User: A tryptophan sits on a helix at the binding site of my target, an ArsR/SmtB family metalloregulator from Actinomycetes. How does my 64-residue minibinder meet it?

Target: MSFDTRQLTTAAELKALAHPLRLAIAERLGIDGPMTASELAEVLDETPANCSWHLRKLAEHGLVEETNEGRGRRRPWRATSVGLTWDEGTDDPNRNAAGRELTEQIIQREVDRFRRNRIVAETDEWRLGAIQNAVWMTEAEASVWHDDLKEVMMRYRGRLTGDADRPDGARLVHMLALASVDREGDR

Starting binder: SGRLSEEEREEIQEELRRILEWLRENVDPEDRPDVDFLLEFLEEGNVEDTLVLIGQFAAEVAAN

This is the structural model for those sequences.
């Protein structure tokens, strides 16, 4: 069994992903497996040249890599990890700012997808939707809760890494979870 | 339209080659692989796309 989550630790890594096209490329490779720059360009409505450039920028940070199949620009690229984590509360303000920008782009991307999916899909069969709550927790309780939630969200990640088979009838389910504590003095 | 004639394309390609070869010898070593990529892309005949990618290169350098 393998486990392929990567922690991003530098402003440069975070900035490399905090770009709409580079996020889209990384997502497609993580979900659909290896793709050439031309295949990515077709599905993303971009040029192969622009996709090749951004693939190289991701590769500079080890976020994607060329496979050994094919030759030249016909070699498929693949994602090197399934999940990414980063810390926004470090001593490095440039790293924190880059992490916040990446978080903002992911929020925008996932909210847009949620809205789009509700318009097109009949959701009653799948019984999915938004969950919102606010509760009083200590810091220690919130930490435990956060780790539990992460474990639940990662339950089926083996289906992306190839460690588990995709069952019949499975469809891709997108999840975003955000939690914050009110500022001191706001209540 | 806005398409280049074959003569204009060849002239721009030669000018871009000269510029990229100068850059190759004068940029920081960490940026040289990007310039090498642009030269290779240009030599494949991708003149208009190379102009766009030079813009991407400049933007990435300025952001760092």
């Amino acid at each position: 069994m393998s486990f392929d989550t990567r922690q991003l630790t530098t402003a440069a890594e975070l900035k490399a992903l905090a770009h709409p096209l580079r996020l889209a490329i990384a997502e497609r490779l993580g979900i659909d497996g290896p793709m050439t720059a031309s295949e990515l360009a077709e599905v993303l409505d971009e040029t192969p040249a622009n996709c090749s450039w951004h693939l190289r920028k991701l590769a500079e940070h080890g976020l994607v890599e060329e496979t050994n199949e094919g030759r030249g620009r016909r070699r498929p690229w693949r994602a090197t990890s399934v999940g990414l984590t980063w810390d926004e509360g470090t001593d490095d303000p440039n790293r924190n700012a880059a992490g916040r920008e990446l978080t903002e782009q992911i929020i925008q991307r996932e909210v847009d997808r949620f809205r789009r999916n509700r318009i097109v899909a009949e959701t009653d069969e799948w019984r999915l939707g938004a969950i919102q709550n606010a509760v009083w927790m200590t810091e220690a309780e919130a930490s435990v809760w956060h780790d539990d939630l992460k474990e639940v969200m990662m339950r089926y990640r083996g289906r992306l890494t190839g460690d588990a088979d995709r069952p019949d009838g499975a469809r891709l389910v997108h999840m975003l979870a955000l939690a914050s504590v009110d500022r001191e003095g706001d209540r | 339209s806005g398409r280049l004639s074959e003569e204009e394309r060849e002239e721009i390609q030669e000018e871009l080659r000269r510029i990229l070869e100068w850059l190759r010898e004068n940029v920081d070593p960490e940026d040289r692989p990007d310039v090498d990529f642009l030269l290779e892309f240009l030599e494949e005949g991708n003149v208009e796309d190379t102009l766009v990618l030079i813009g991407q290169f400049a933007a990435e350098v300025a952001a760092n």

Reply: That is target W53, surrounded by D34, F37 and L38 from the binder's second helix and L53, Q56 and F57 from its third. Every structure and outcome here is computed, with no experiment to confirm it. Residues are the binder's unless marked as the target's, and each candidate is compared with the parent sequence, the best design so far.

User: Loop residue D28 has no stable target contact. Is predicted binding preserved, improved or reduced following D28A?

Reply: Preserved, in the prediction. Alanine makes no contact either, so this charge seems dispensable. The swap is not carried forward.

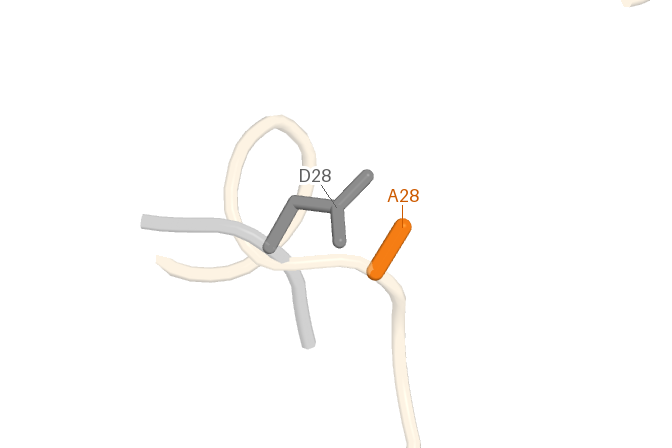
D28A is shown with the old side chain gray and the new one orange, with no target residue (blue in other close-ups) near enough to draw. In every panel, a dashed line is a polar contact in that particular model; the discussion ignores those that don't recur across predictions.

User: F37 touches target W53 and R56, F41 target A49, and F57 target W53. Can you tell me whether F37Y+F41L+F57L damages the interface?

Reply: No, binding is expected to hold. Those contacts persist, and Y37 also reaches target S52. Leucine apparently supplies enough nonpolar surface to replace either ring. The parent sequence stays.

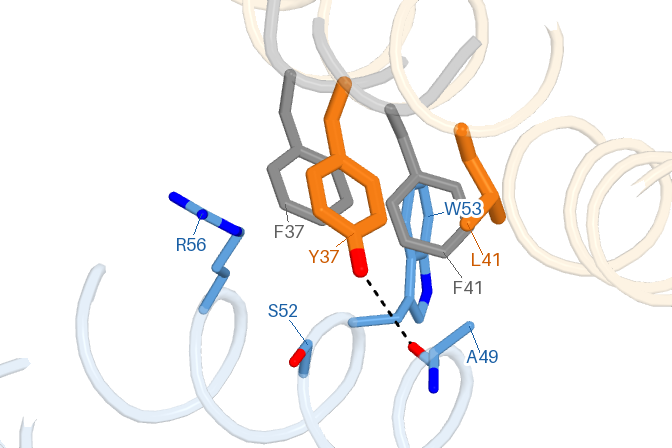
F37Y+F41L is shown with target A49, S52, W53 and R56.

User: On helix 3, D49 rests against target A49 and E60 forms a salt bridge with target R22. Is D49T+E60R favourable or unfavourable?

Reply: Unfavourable, as modelled, with no reliable placement of the binder. R60 might repel target R22, but neither swap is tested alone.

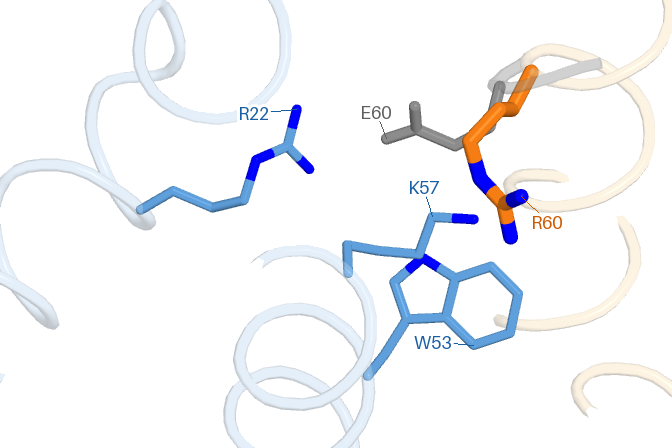
E60R is overlaid on the parent sequence's pose beside target R22, W53 and K57.

User: D31 on helix 2 and V52 on helix 3 lack lasting contacts, while Q56 touches target W53. Classify binding after D31Y+V52L+Q56N as increased, decreased or unchanged.

Reply: Predicted binding is greatly increased, and this becomes the parent sequence. L52 lies against target N50, while N56 hydrogen-bonds to it and still touches target W53. F37 gains target S52; Y31 finds no partner. The shorter amide and longer leucine may suit target N50, though no single swap can take the credit.

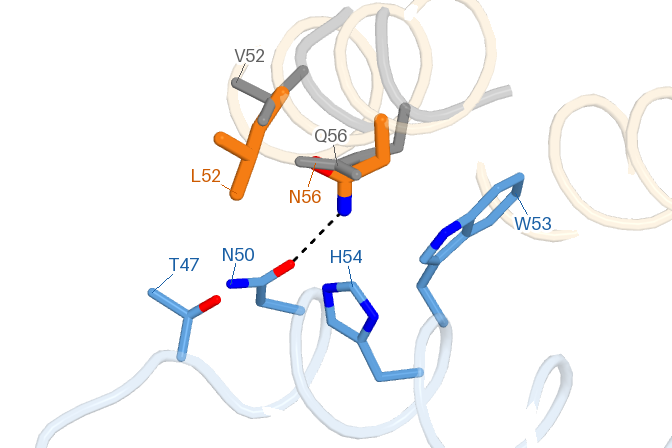
V52L+Q56N is shown with target T47, N50, W53 and H54.

User: F57 leans on target W53. Does F57L alone improve recognition?

Reply: No, predicted recognition is unaffected. Leucine keeps the contact, suggesting an aromatic ring is unnecessary. The parent sequence retains F57.

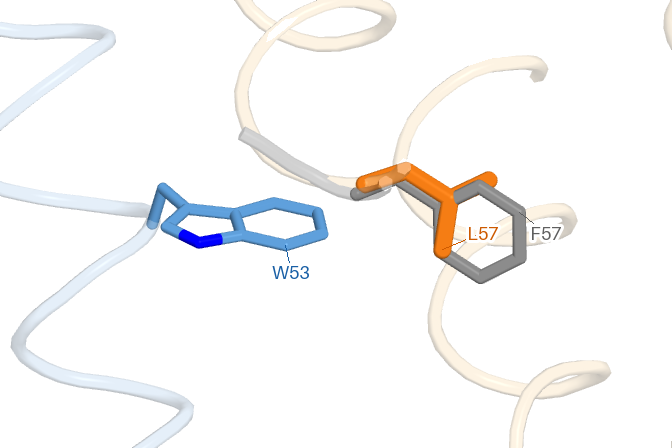
F57L is shown beside target W53.

User: D34 touches target W53 and pairs with target R56 and K57, near the like-charged target E60. L38 touches target W53; loop residue N64 has no partner. Does D34N+L38P+N64E preserve, improve or reduce binding?

Reply: Modelled binding is preserved, and the parent sequence stays. N34 keeps target W53, P38 only grazes it, and E64 stays free. Losing the salt bridges may be offset by less repulsion from target E60.

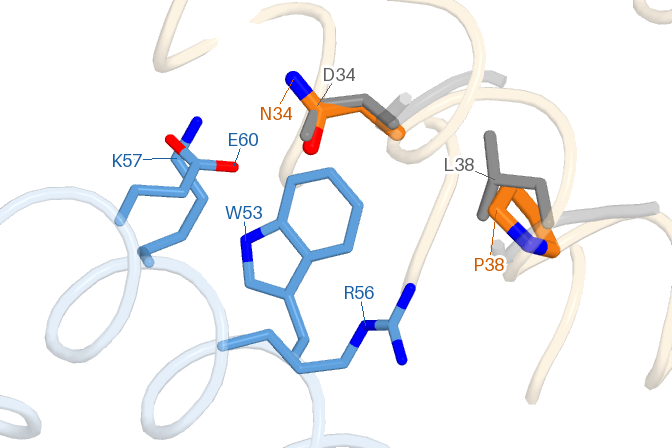
D34N+L38P is shown with target W53, R56, K57 and E60.

User: D49 touches target A49, while N56 bonds to target N50 and touches target W53. Would D49V+N56V damage the interface?

Reply: Yes, binding is predicted to suffer badly, and no dependable arrangement emerges. Valine's side chain cannot hydrogen-bond to target N50, a plausible cause, although D49V may contribute.

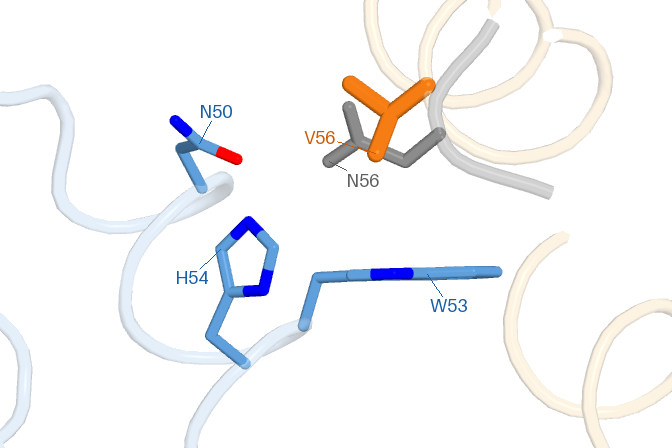
N56V is shown with target N50, W53 and H54.

User: P33 on helix 2 grazes target R56; E60 pairs with target R22 and touches target K57. State whether P33Y+E60Y is favourable or unfavourable.

Reply: Strongly unfavourable, by prediction. Y33 touches target R56, while Y60 touches target K57 and hydrogen-bonds to target E60. These contacts apparently cannot make up for the lost salt bridge or proline. L38 also leaves target W53.

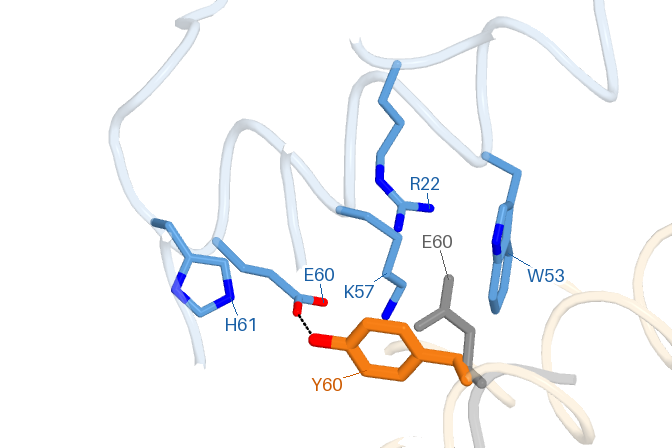
Binder E60Y is shown with target R22, W53, K57, E60 and H61.

User: D34 pairs with target R56 and K57, L53 contacts target A49 and W53, and E60 pairs with target R22. Is binding increased, decreased or unchanged by D34N+L53F+E60F?

Reply: Sharply decreased in the prediction, with the binder's position uncertain. D34N is tolerated in an earlier combination, so crowding by F53 or removing both acids seems a likelier cause.

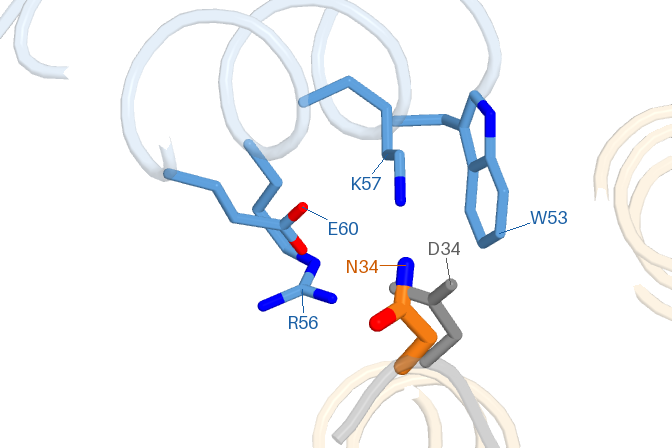
D34N is overlaid on the parent sequence's pose beside target W53, R56, K57 and E60.

User: N56 bonds to target N50 and touches target W53. Does N56I confer improved recognition?

Reply: No, predicted recognition worsens. I56 keeps target W53 but loses the hydrogen bond, and L52 leaves target N50. Gains elsewhere, including a salt bridge from E60 to target K57, do not compensate, suggesting the amide matters.

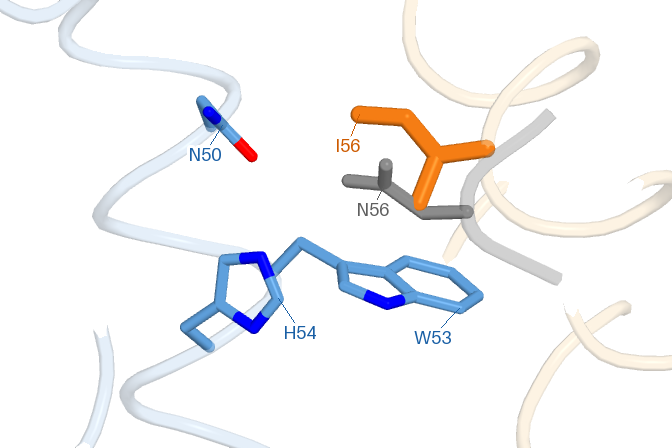
N56I is shown with target N50, W53 and H54.

User: At that same contact with target N50 and W53, is binding preserved, improved or reduced following N56F?

Reply: Greatly reduced, as computed, without a trustworthy docking. Phenylalanine lacks the amide, and its bulk may explain why it fares worse than isoleucine.

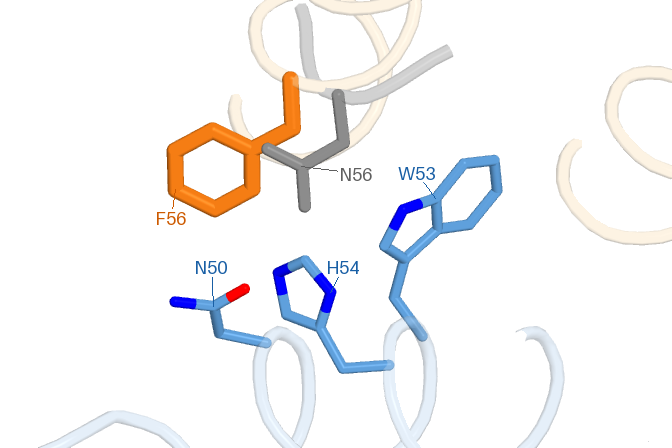
N56F is shown with target N50, W53 and H54.

User: V47 on helix 3 has no stable contact, and F57 touches target W53. Can you tell me whether V47I+F57L damages the interface?

Reply: No, it is predicted to benefit binding and becomes the parent sequence. L57 keeps target W53, L38 loses it, and I47 has no partner. F57L alone looks neutral, which points to V47I or the combination, but the contacts do not explain the gain.

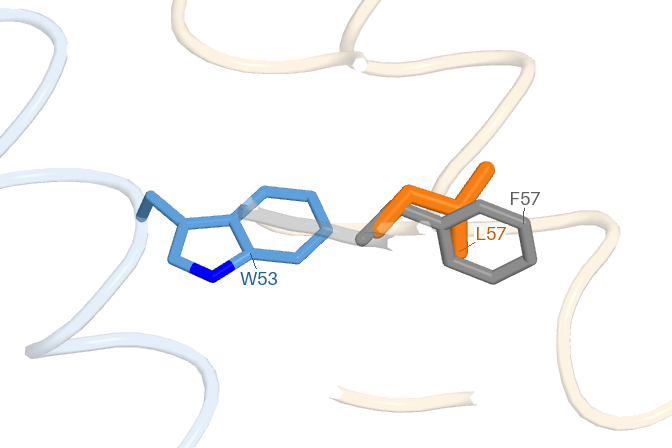
F57L is shown against target W53.

User: P33 grazes target R56, while D34 touches target W53 and pairs with target R56 and K57. Is P33Q+D34L favourable or unfavourable?

Reply: Very unfavourable, as modelled, leaving no convincing complex. Leucine may suit these charged neighbours less than aspartate or asparagine does, and proline's rigidity may also be missed.

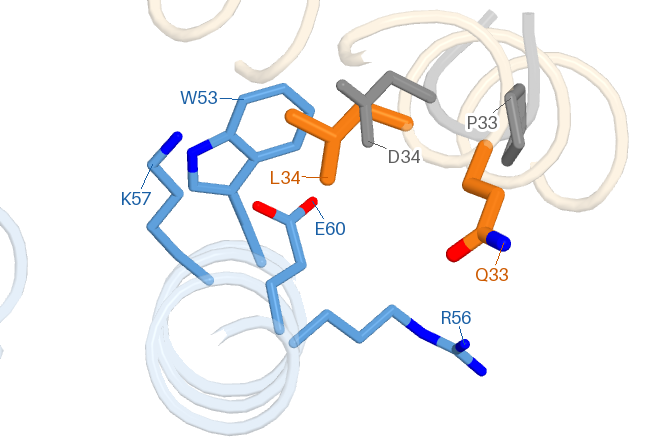
P33Q+D34L is shown with target W53, R56, K57 and E60.

User: L53 nestles against target A49 and W53. How would you classify the effect of L53R on binding?

Reply: A large predicted decrease, with no reliable placement. A long, charged side chain probably fits poorly against this nonpolar patch.

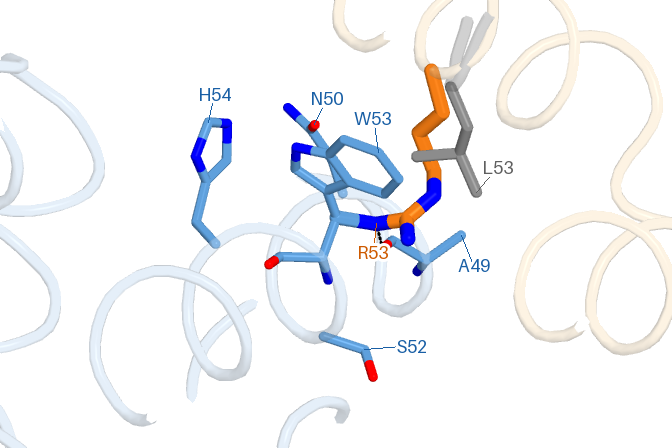
L53R is shown with target A49, N50, S52, W53 and H54.

User: P33 grazes target R56; E60 pairs with target R22 and touches target W53 and K57. Does P33Q+E60D improve recognition?

Reply: No, predicted recognition worsens greatly, although L38 regains target W53. Q33 has no lasting contact, and D60 pairs with target K57 instead. Aspartate may be too short to reach target R22, but P33Q could share the blame.

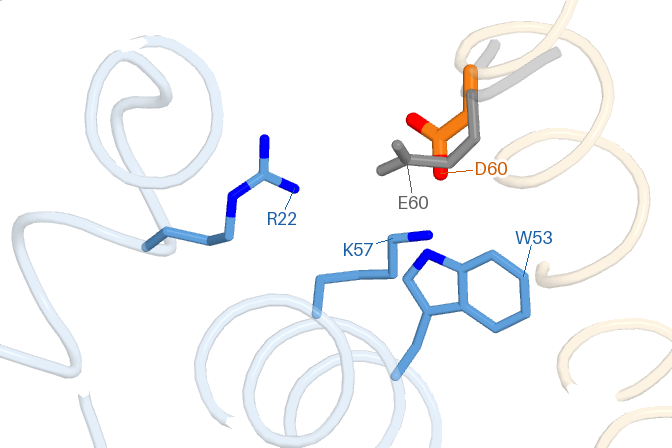
E60D is shown with target R22, W53 and K57.

User: L38 has no stable contact in the parent sequence. Is binding preserved, improved or reduced following L38I?

Reply: Improved, by prediction, making this the parent sequence. I38 meets target W53, and the P33 backbone hydrogen-bonds to target R56. Isoleucine branches nearer the backbone, which may seat helix 2 better.

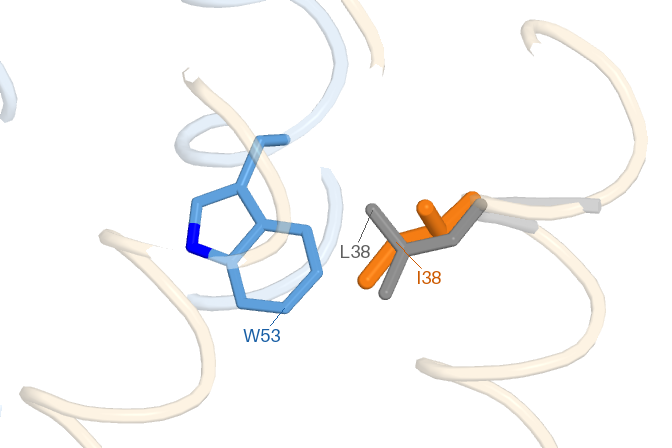
L38I is shown beside target W53.

User: E44 on helix 2 forms a salt bridge with target loop residue R73, and N56 meets target N50 and W53. Would E44W+N56M damage the interface?

Reply: Yes, binding is expected to suffer severely. W44 merely touches target R73, M56 touches target W53 and H54, and P33 loses its backbone bond. Nonpolar packing apparently cannot replace the lost polar interactions, though the swaps' effects cannot be separated.

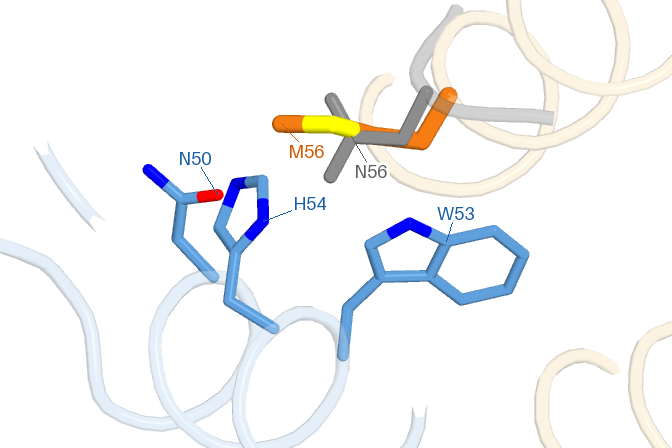
N56M is shown with target N50, W53 and H54.

User: Which design is best overall, and what does this target want?

Reply: The best carries D31Y+L38I+V47I+V52L+Q56N+F57L. It has a confidently modelled interface and is predicted to bind far better than the start.

Final binder: SGRLSEEEREEIQEELRRILEWLRENVDPEYRPDVDFILEFLEEGNIEDTLLLIGNLAAEVAAN

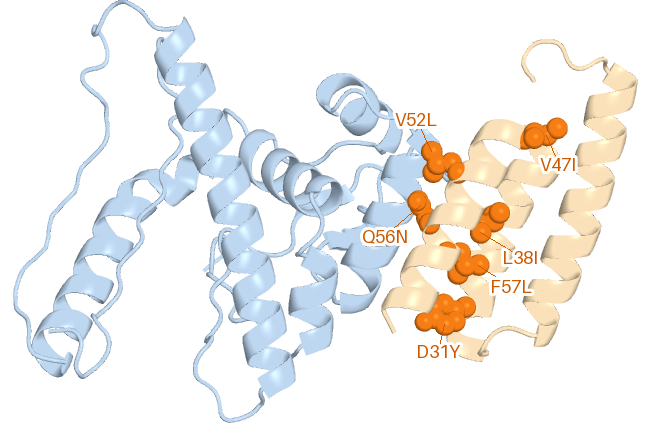
The final complex shows the target in pale blue and the binder in pale orange, with changed side chains as orange spheres.

The predictions favor nonpolar packing around target W53 and A49, supplied by F37, I38, F41, L53 and either leucine or phenylalanine at 57. At target N50, they favor a small hydrogen-bonding amide, N56, with L52 alongside. Around the edge, E60 pairs with target R22, E40 and E44 with target R73, and D34 with target R56 and K57, although asparagine seems tolerable at 34.

They disfavor arginine at 53 and hydrophobic side chains at 56. Keeping P33, D49 and E60 also looks prudent, though that evidence comes only from combined swaps.